# Mutating a minibinder against a Massilia timonae response regulatory domain

The target was a response regulatory domain-containing protein from Massilia timonae, and the sequence used may represent one domain of it. Its binding site combined helices bearing positively charged side chains, strands with hydrophobic residues, and a glycine-containing loop with accessible backbone groups.

Target sequence: MRALILLVEEDRLTRASICDMLKSLDYRVLGVSTFARALRLMLTNGIGFDALILSVKGGWDGDPAYAAEAKAAQPEIKVIIASSLADRGQNASLVDAYVPKPFILESVGEALIKVLRHTCRQG

Starting minibinder, 81 residues: DDEDYDDVDIDAFVDAVFRNEEIVKKAAKKAGAKSPEEAKSKFFDLLKKNKKKEVLSKFFDFVDNNGGKSVAGVLVSIILA

Computed backbone of the complex, before any changes:
Amino acid sequence: MRALILLVEEDRLTRASICDMLKSLDYRVLGVSTFARALRLMLTNGIGFDALILSVKGGWDGDPAYAAEAKAAQPEIKVIIASSLADRGQNASLVDAYVPKPFILESVGEALIKVLRHTCRQG
Amino acid sequence: DDEDYDDVDIDAFVDAVFRNEEIVKKAAKKAGAKSPEEAKSKFFDLLKKNKKKEVLSKFFDFVDNNGGKSVAGVLVSIILA
Repeated sequence: MRALILLVEEDRLTRASICDMLKSLDYRVLGVSTFARALRLMLTNGIGFDALILSVKGGWDGDPAYAAEAKAAQPEIKVIIASSLADRGQNASLVDAYVPKPFILESVGEALIKVLRHTCRQG
Repeated sequence: DDEDYDDVDIDAFVDAVFRNEEIVKKAAKKAGAKSPEEAKSKFFDLLKKNKKKEVLSKFFDFVDNNGGKSVAGVLVSIILA
């Protein structure tokens, strides 16, 4: 079963490009424009995702609230923060991986393999 | 922007929305579907029949206004419409 990714990216063209990139890596991906919408989805009982990729416009300010809210809504969700700054600041334990922007297929692919390793079939 | 759903993968969307089998069973019954499979098929068909934008708009309006509720309500609303 292919993993299901929730992507937050506010720029429409960038969101489409990243969705295409993730699909080329054999993932299922649902893109939304805001974290607020993503959170509403994650809080709706019956809707579920394997990972959240939160694409932060500009620099990441180190605010842990997004990862904390996602984990509170879906405790097993893996959280990836994508930003132009490689900030590993406060509450790094709630963030499963950081990906630098601009997105390249190799970087995002490696991050997803890393965080989803535990969802792989156990032999 | 918010109204551009062209990049939404309908397979991924349906997988996310129909992930909880127990909730889907309840929604299917309430929507008058013969089975959870029929409810899923009807929902998928609506997304494929050039109603994708209409369905997604209604879905996200529900989710934005009813956070914390079960997905069953929005499924029933969309299937019966």

All structures and outcomes here were computed, and none was confirmed by experiment.

In the starting model, the binder's acidic helix 1 faced target R12 and R15. Helix 2 lay against target R28 to L30 and G48 to D50, helix 5 covered target R37, R40 and L41, and helix 6 met target T44 to I47. Each mutant was made from, and compared with, the best design so far. Residues belong to the binder unless identified as the target's.

## R19K, I23N, K42A and K53E

Together, R19K, I23N, K42A and K53E were predicted to impair binding severely. R19 in helix 2 had formed a salt bridge with target D50 and a hydrogen bond to the target G48 backbone, while I23 in helix 3 rested against target N45. K42 and K53 had no consistent target partners. The mutant could not be placed reliably. Lysine keeps arginine's charge but lacks its flat end group, and asparagine is more polar than isoleucine, so packing may have suffered.

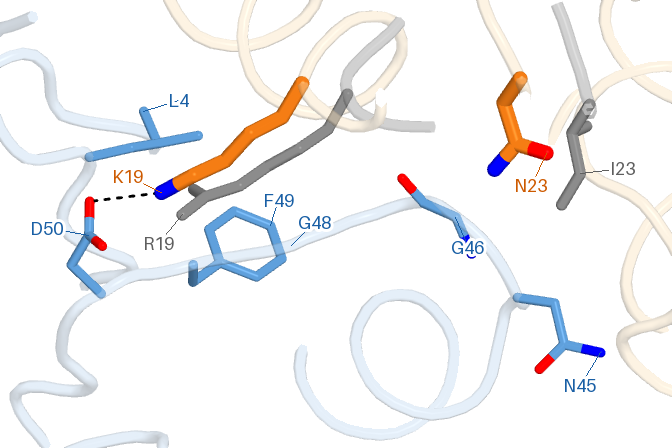
R19K and I23N near target N45, G48, F49 and D50, with old side chains gray, new ones orange and target residues blue. The close-ups each come from a single predicted structure, whose polar contacts are dashed; the text follows the consensus of the predictions, so the two can differ.

## D2E, F60W, D64Q and S70Q

The mutant carrying D2E, F60W, D64Q and S70Q was a poorer predicted binder. In helix 5, W60 kept the contacts with target R37 and L41 and added target V32, but neutral Q64 lost the salt bridge to target R37. Loop residue Q70 settled against target N45, and position 2 remained unengaged. The extra packing apparently did not offset the costs, which may have included the lost charge pair.

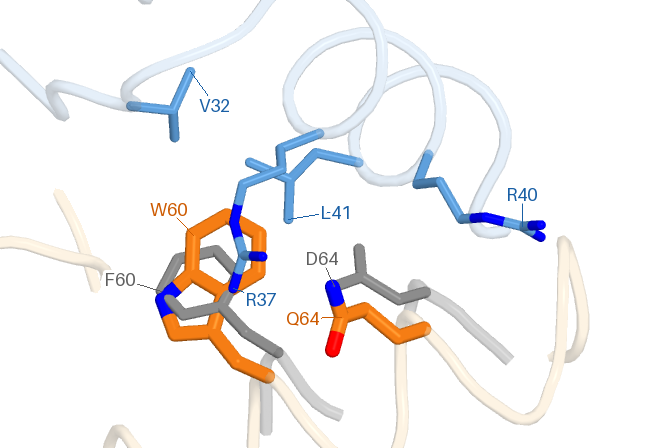
F60W and D64Q beside target V32, R37, R40 and L41.

## D4E, A12G, R19I and F59Y

With D4E, A12G, R19I and F59Y, the modelled interaction got much weaker. E4 lost the salt bridge to target R12, and G12, lacking alanine's methyl group, only grazed the target strand. I19 lay against target L4 and R28 instead of target G48 to D50. Y59 gained a hydrogen bond to target T44, but N20 and I23 stopped packing against the target loop. These distributed losses probably outweighed the gains.

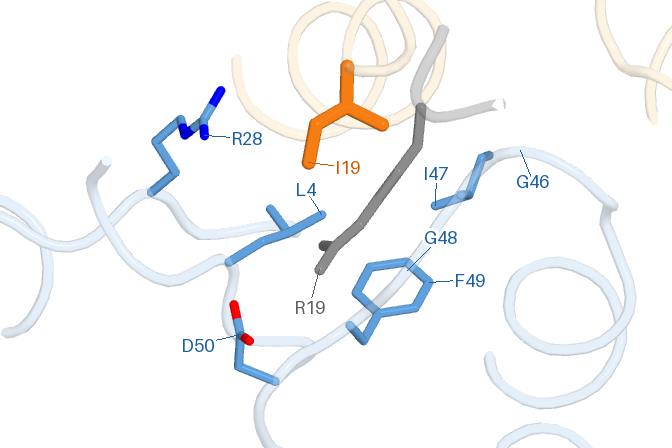
R19I with target L4, R28 and G46 to D50.

## Y5K, V17N, V63N and S70Q

Combining Y5K, V17N, V63N and S70Q was expected to hurt greatly. V63 in helix 5 had packed against target R40 and L41, whereas the other three positions made only glancing contact. No dependable arrangement emerged for the mutant. Replacing two valines with polar asparagines may have disturbed hydrophobic packing, at the interface or within the binder.

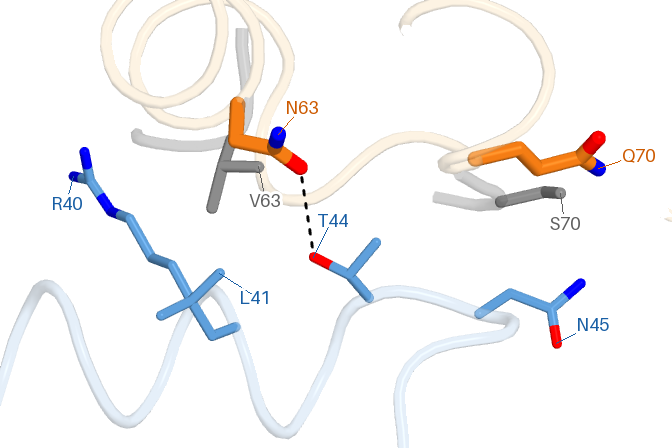
V63N and S70Q alongside target R40, L41, T44 and N45.

## V63I and K69E

The pair V63I and K69E was predicted to improve binding, and both mutations were carried forward. I63 still lay against target R40 and L41, and loop residue E69 kept the backbone hydrogen bond with target N45, so the contacts alone did not explain the gain. Isoleucine may have filled the space better, or glutamate may have suited the positively charged surface.

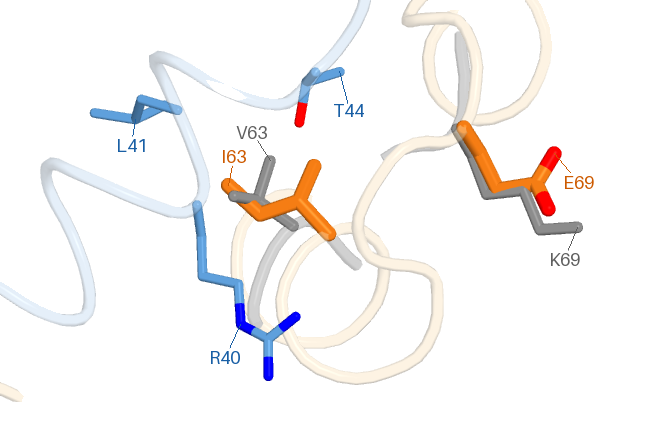
V63I and K69E with target R40, L41 and T44.

## D1L, D4R, D9E and V71I

Introducing D1L, D4R, D9E and V71I made the modelled interaction weaker. R4 put a positive charge near target R12, where aspartate had formed a salt bridge, and the longer E9 lost the bridge to target K23. I71 preserved valine's contacts with target T44 to I47, while position 1 lost only marginal ones. Poorer charge pairing was the likeliest explanation.

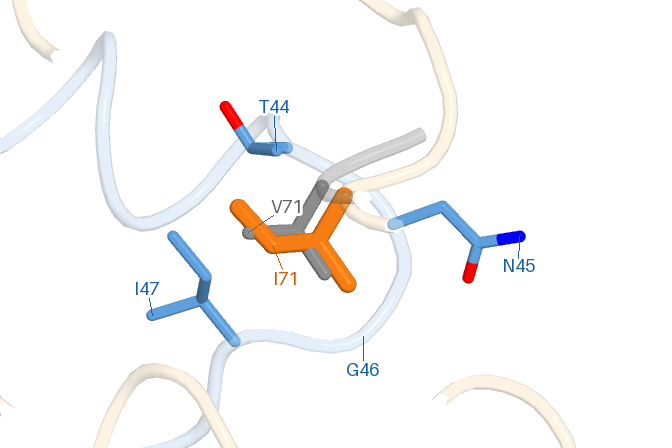
V71I beside target T44, N45, G46 and I47.

## D15Q, R19L, F60W and G67V

D15Q, R19L, F60W and G67V produced a much poorer predicted binder, whose position on the target was uncertain. The first two mutations removed the charges that had paired helix 2 with target R28 and D50, and leucine offered no polar substitute. Added bulk at position 60, by target R37 and L41, or reduced loop flexibility at position 67, near target R40, could also have contributed.

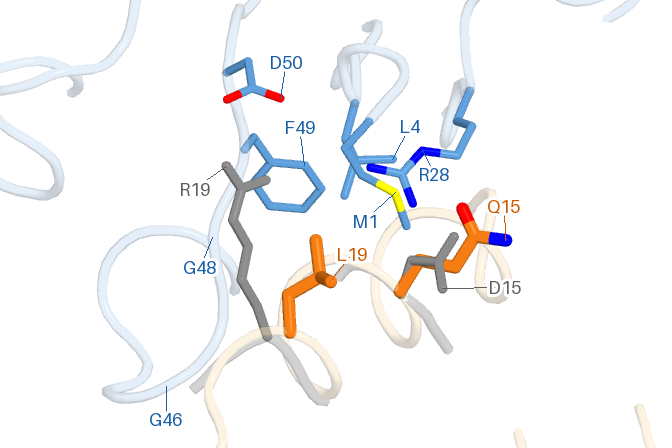
R19L and D15Q near target R28, G48, F49 and D50, with the mutant superimposed on the earlier design's pose.

## D15F and S70N

After D15F and S70N, predicted binding was essentially unchanged, and neither mutation was kept. F15 gave up the salt bridge to target R28 but packed against both that residue and target L4. N70 leaned on target N45, while A16 lost its backbone hydrogen bond to target G48 and R19 its contact with target F49. New packing may have balanced these losses, suggesting that the charge at position 15 was replaceable.

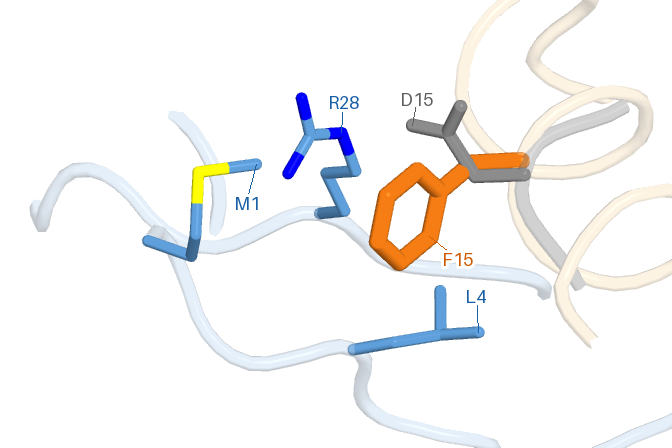
D15F with target M1, L4 and R28.

## D15E, R19D, D64Y and E69R

The mutations D15E, R19D, D64Y and E69R were expected to hurt badly. The complex could not be modelled with confidence, but D19 plausibly repelled target D50, the former partner of R19. D64Y and E69R also made the binder more positive near target R37, R40 and N45, while D15E lengthened the side chain that had paired with target R28.

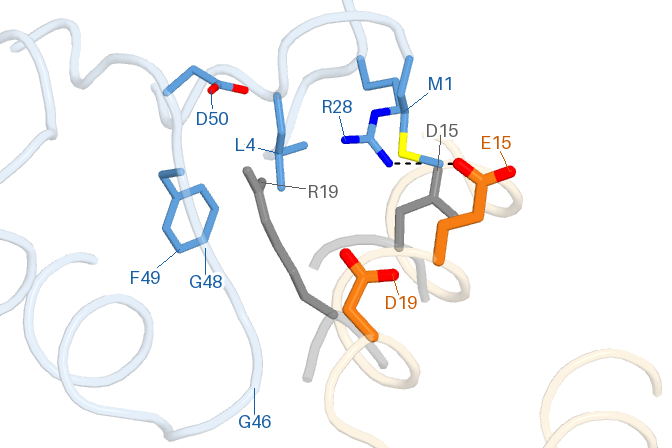
R19D and D15E near target R28, G48, F49 and D50.

## D1N and A12R

D1N with A12R was predicted to impair binding sharply. D1 had only brushed target R15 and S33, whereas the small A12 in helix 2 had sat directly against target V29. The mutant had no reliable placement. Arginine was probably too bulky for this close approach, and its charge may have been unwelcome beside target R28.

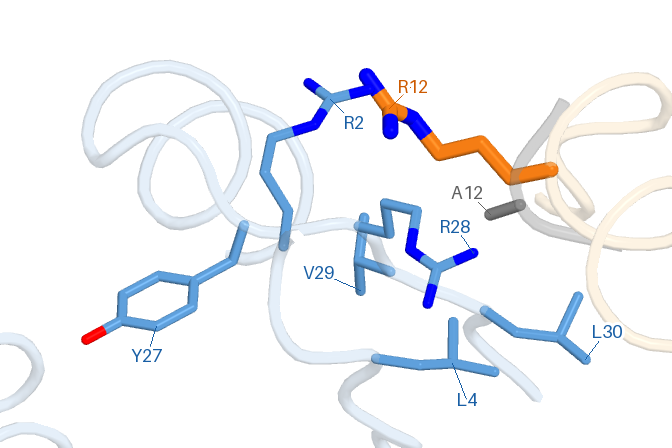
A12R beside target Y27, R28, V29 and L30.

## Y5L, V17A, R19Y and N50G

With Y5L, V17A, R19Y and N50G, the modelled interaction got much stronger, and all four joined the best design so far. Y19 kept the packing against target G48 and F49 and replaced the salt bridge to target D50 with a hydrogen bond. A flat ring with a polar tip plausibly suited both jobs.

A17 stayed in light contact with target G46 and I47, while L5 and G50 had no lasting target partners. Helix 1 also changed its pairings: E3 engaged target R12 and R15, and D4 moved its salt bridge from target R12 to R15. The gain could not be assigned to tyrosine alone.

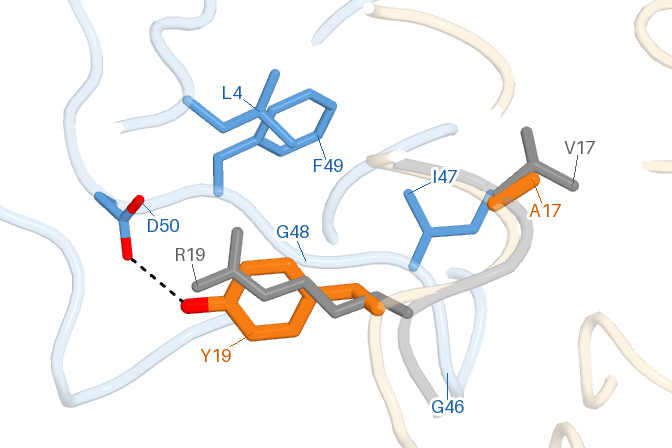
R19Y and V17A with target L4 and G46 to D50.

## E3W, D15N, S70N and V71T

The mutant with E3W, D15N, S70N and V71T was a far poorer predicted binder. W3 lost the salt bridge to target R15 and lay instead against target R37, R40 and L41. N15 lost the bridge to target R28, and N70 made no steady contact. In helix 6, T71 still met target N45 but gave up packing against target T44, G46 and I47. Threonine resembles valine in shape, so its polarity may have been part of the problem.

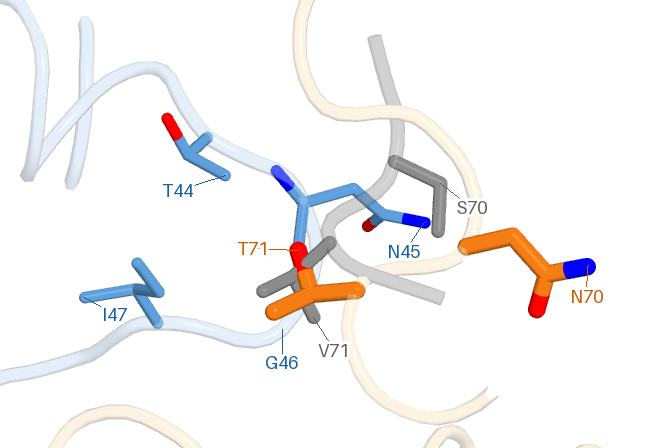
V71T and S70N beside target T44 to I47.

## D1S and S77A

Together, D1S and S77A were expected to hurt substantially. Neither the N-terminal position nor position 77 in helix 6 contacted the target consistently, before or after, so their own contacts offered no explanation. Elsewhere, salt bridges from D2 to target R37 and from E3 to target R15 disappeared, although E3 gained one with target R12. The effect may have been indirect.

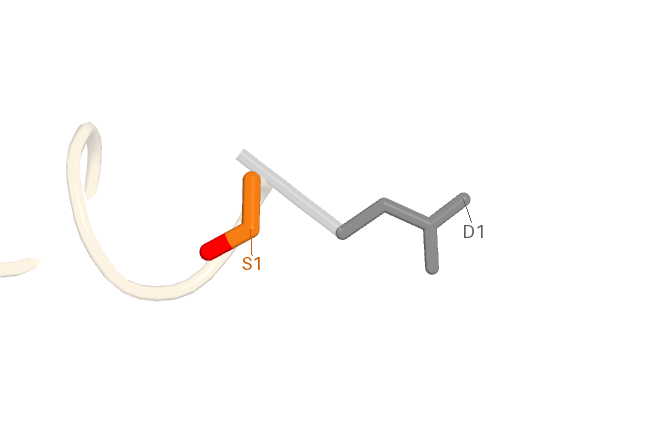
D1S, with no target residue close enough to be drawn.

## D1S and I23V

Pairing D1S with I23V was predicted to impair binding. S1 skimmed target R37, and the shorter V23 rested against target G46 instead of N45. E3 lost its contacts with target R12 and R15, and D4 no longer met target V32. Both mutants containing D1S disturbed helix 1 contacts, hinting at a role for the terminal aspartate, though that mutation was not tested alone.

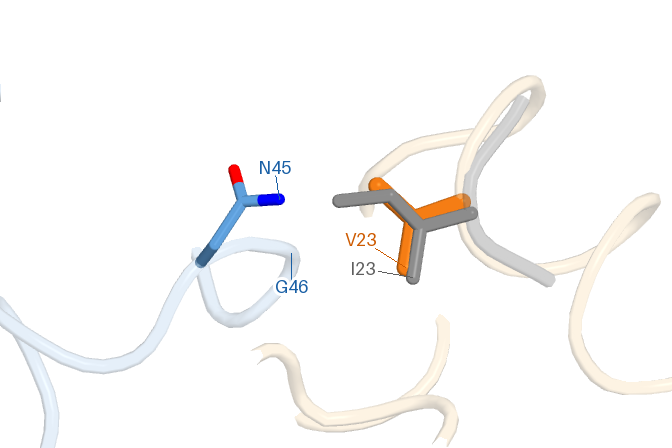
I23V near target N45 and G46.

## A16R and S70K

A16R and S70K made the modelled interaction far weaker, leaving no trustworthy bound arrangement. A16 had nestled against target F49, close enough for a backbone hydrogen bond with target G48, whereas S70 had hardly touched target T44 and N45. Arginine probably crowded that tight junction, and both mutations added positive charge toward an already basic site.

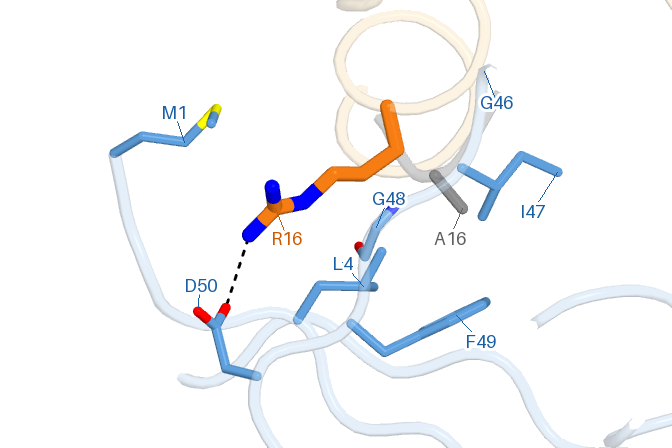
A16R with target L4 and G46 to D50.

## D4L and I23T

The combination of D4L and I23T gave a much poorer predicted binder. D4 had formed salt bridges with target R15 and R37 and hydrogen bonds to the side chain and backbone of target S33. Leucine's side chain can do neither, and L4 merely rested against target S33. T23 shifted from target N45 to G46. Loss of the polar network around D4 was a likely contributor.

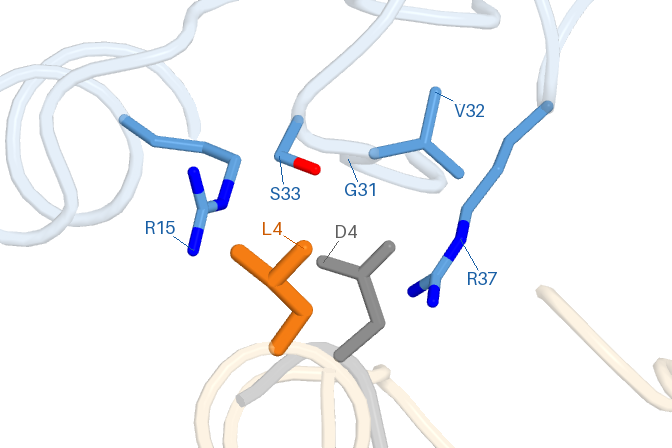
D4L among target R15, V32, S33 and R37.

## D4G, D9A, I23F and F59K

D4G, D9A, I23F and F59K were predicted to impair binding greatly, and the mutant's placement was unresolved. G4 and A9 lacked the carboxylates that had paired with target R15, R37 and K23. F23 added bulk where isoleucine had met target N45, and K59 put a charge where phenylalanine had covered hydrophobic target I47. Any of these could have mattered.

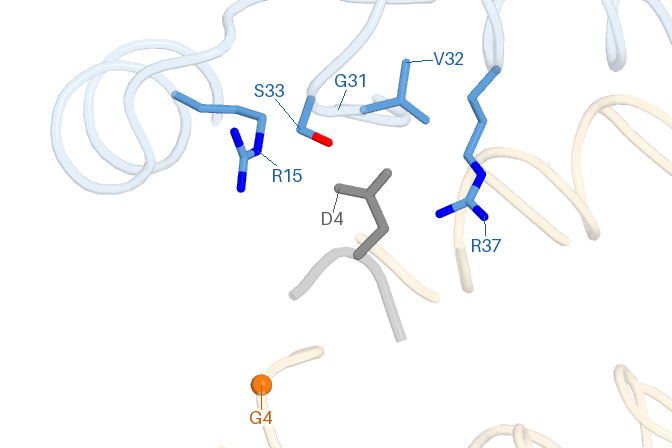
D4G near target R15, V32, S33 and R37, with the mutant overlaid on the earlier design's pose.

## D9W and E69N

With D9W and E69N, the modelled interaction became much weaker, and no convincing complex emerged. Loop residue D9 had packed against target K23 and formed a salt bridge with it, which bulky, neutral tryptophan could not reproduce. E69 had bonded to target N45 through its backbone, which asparagine could in principle also do. Losing two negative charges may have reduced attraction to the site.

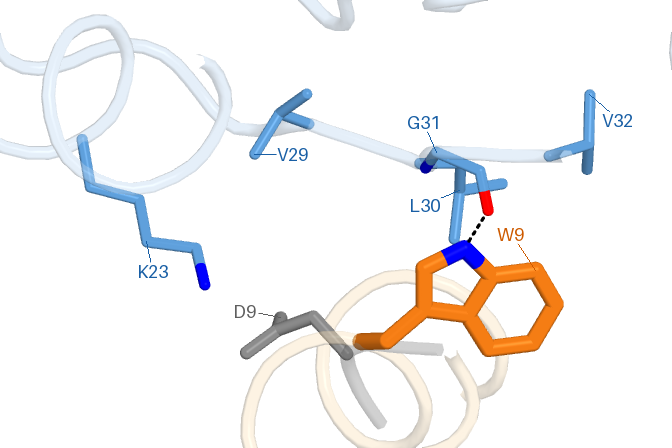
D9W beside target K23 and V29 to V32.

## What the predictions favor at this site

The best design overall carried Y5L, V17A, R19Y, N50G, V63I and K69E. It was a far better predicted binder than the starting design, and its interface was modelled with confidence.

Final sequence: DDEDLDDVDIDAFVDAAFYNEEIVKKAAKKAGAKSPEEAKSKFFDLLKKGKKKEVLSKFFDFIDNNGGESVAGVLVSIILA

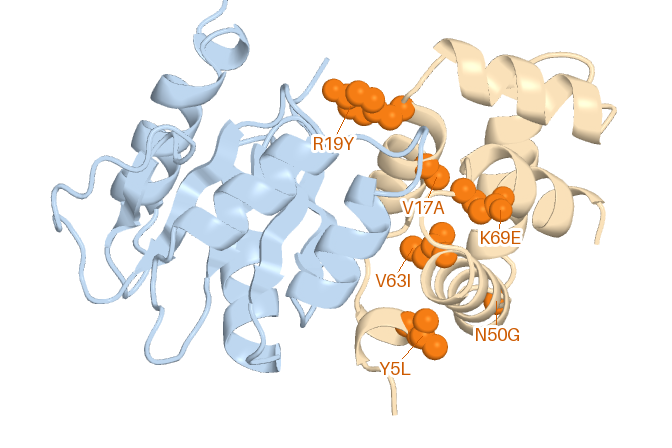
The whole final complex, with the target pale blue, the binder pale orange and side chains that differ from the start shown as orange spheres.

Because mutations always came in groups, preferences at single positions remained inferences. The predictions favored an acidic N-terminal segment facing target R12, R15, K23 and R37. D2, E3, D4, D7 and D9 supplied the salt bridges, with D4 also hydrogen bonding to target S33. Every mutant that replaced D4 or D9 fared worse, even with glutamate.

Along helix 2, the predictions favored alanine at positions 12 and 16, close against the target's strand and loop, with F13 covering target L30. Position 19 appeared to need a side chain that could both pack against target G48 and F49 and make a polar contact with target D50, as tyrosine did in the best design. Position 15 accepted aspartate or phenylalanine beside target R28.

Hydrophobic I23, F59, F60, I63 and V71 covered the target's surface from R37 to I47, while A16, N20, E69 and V71 made backbone hydrogen bonds to the target loop. The predictions argued against polar replacements in that hydrophobic group, bulky residues at positions 12 and 16, and added positive charge facing this basic site.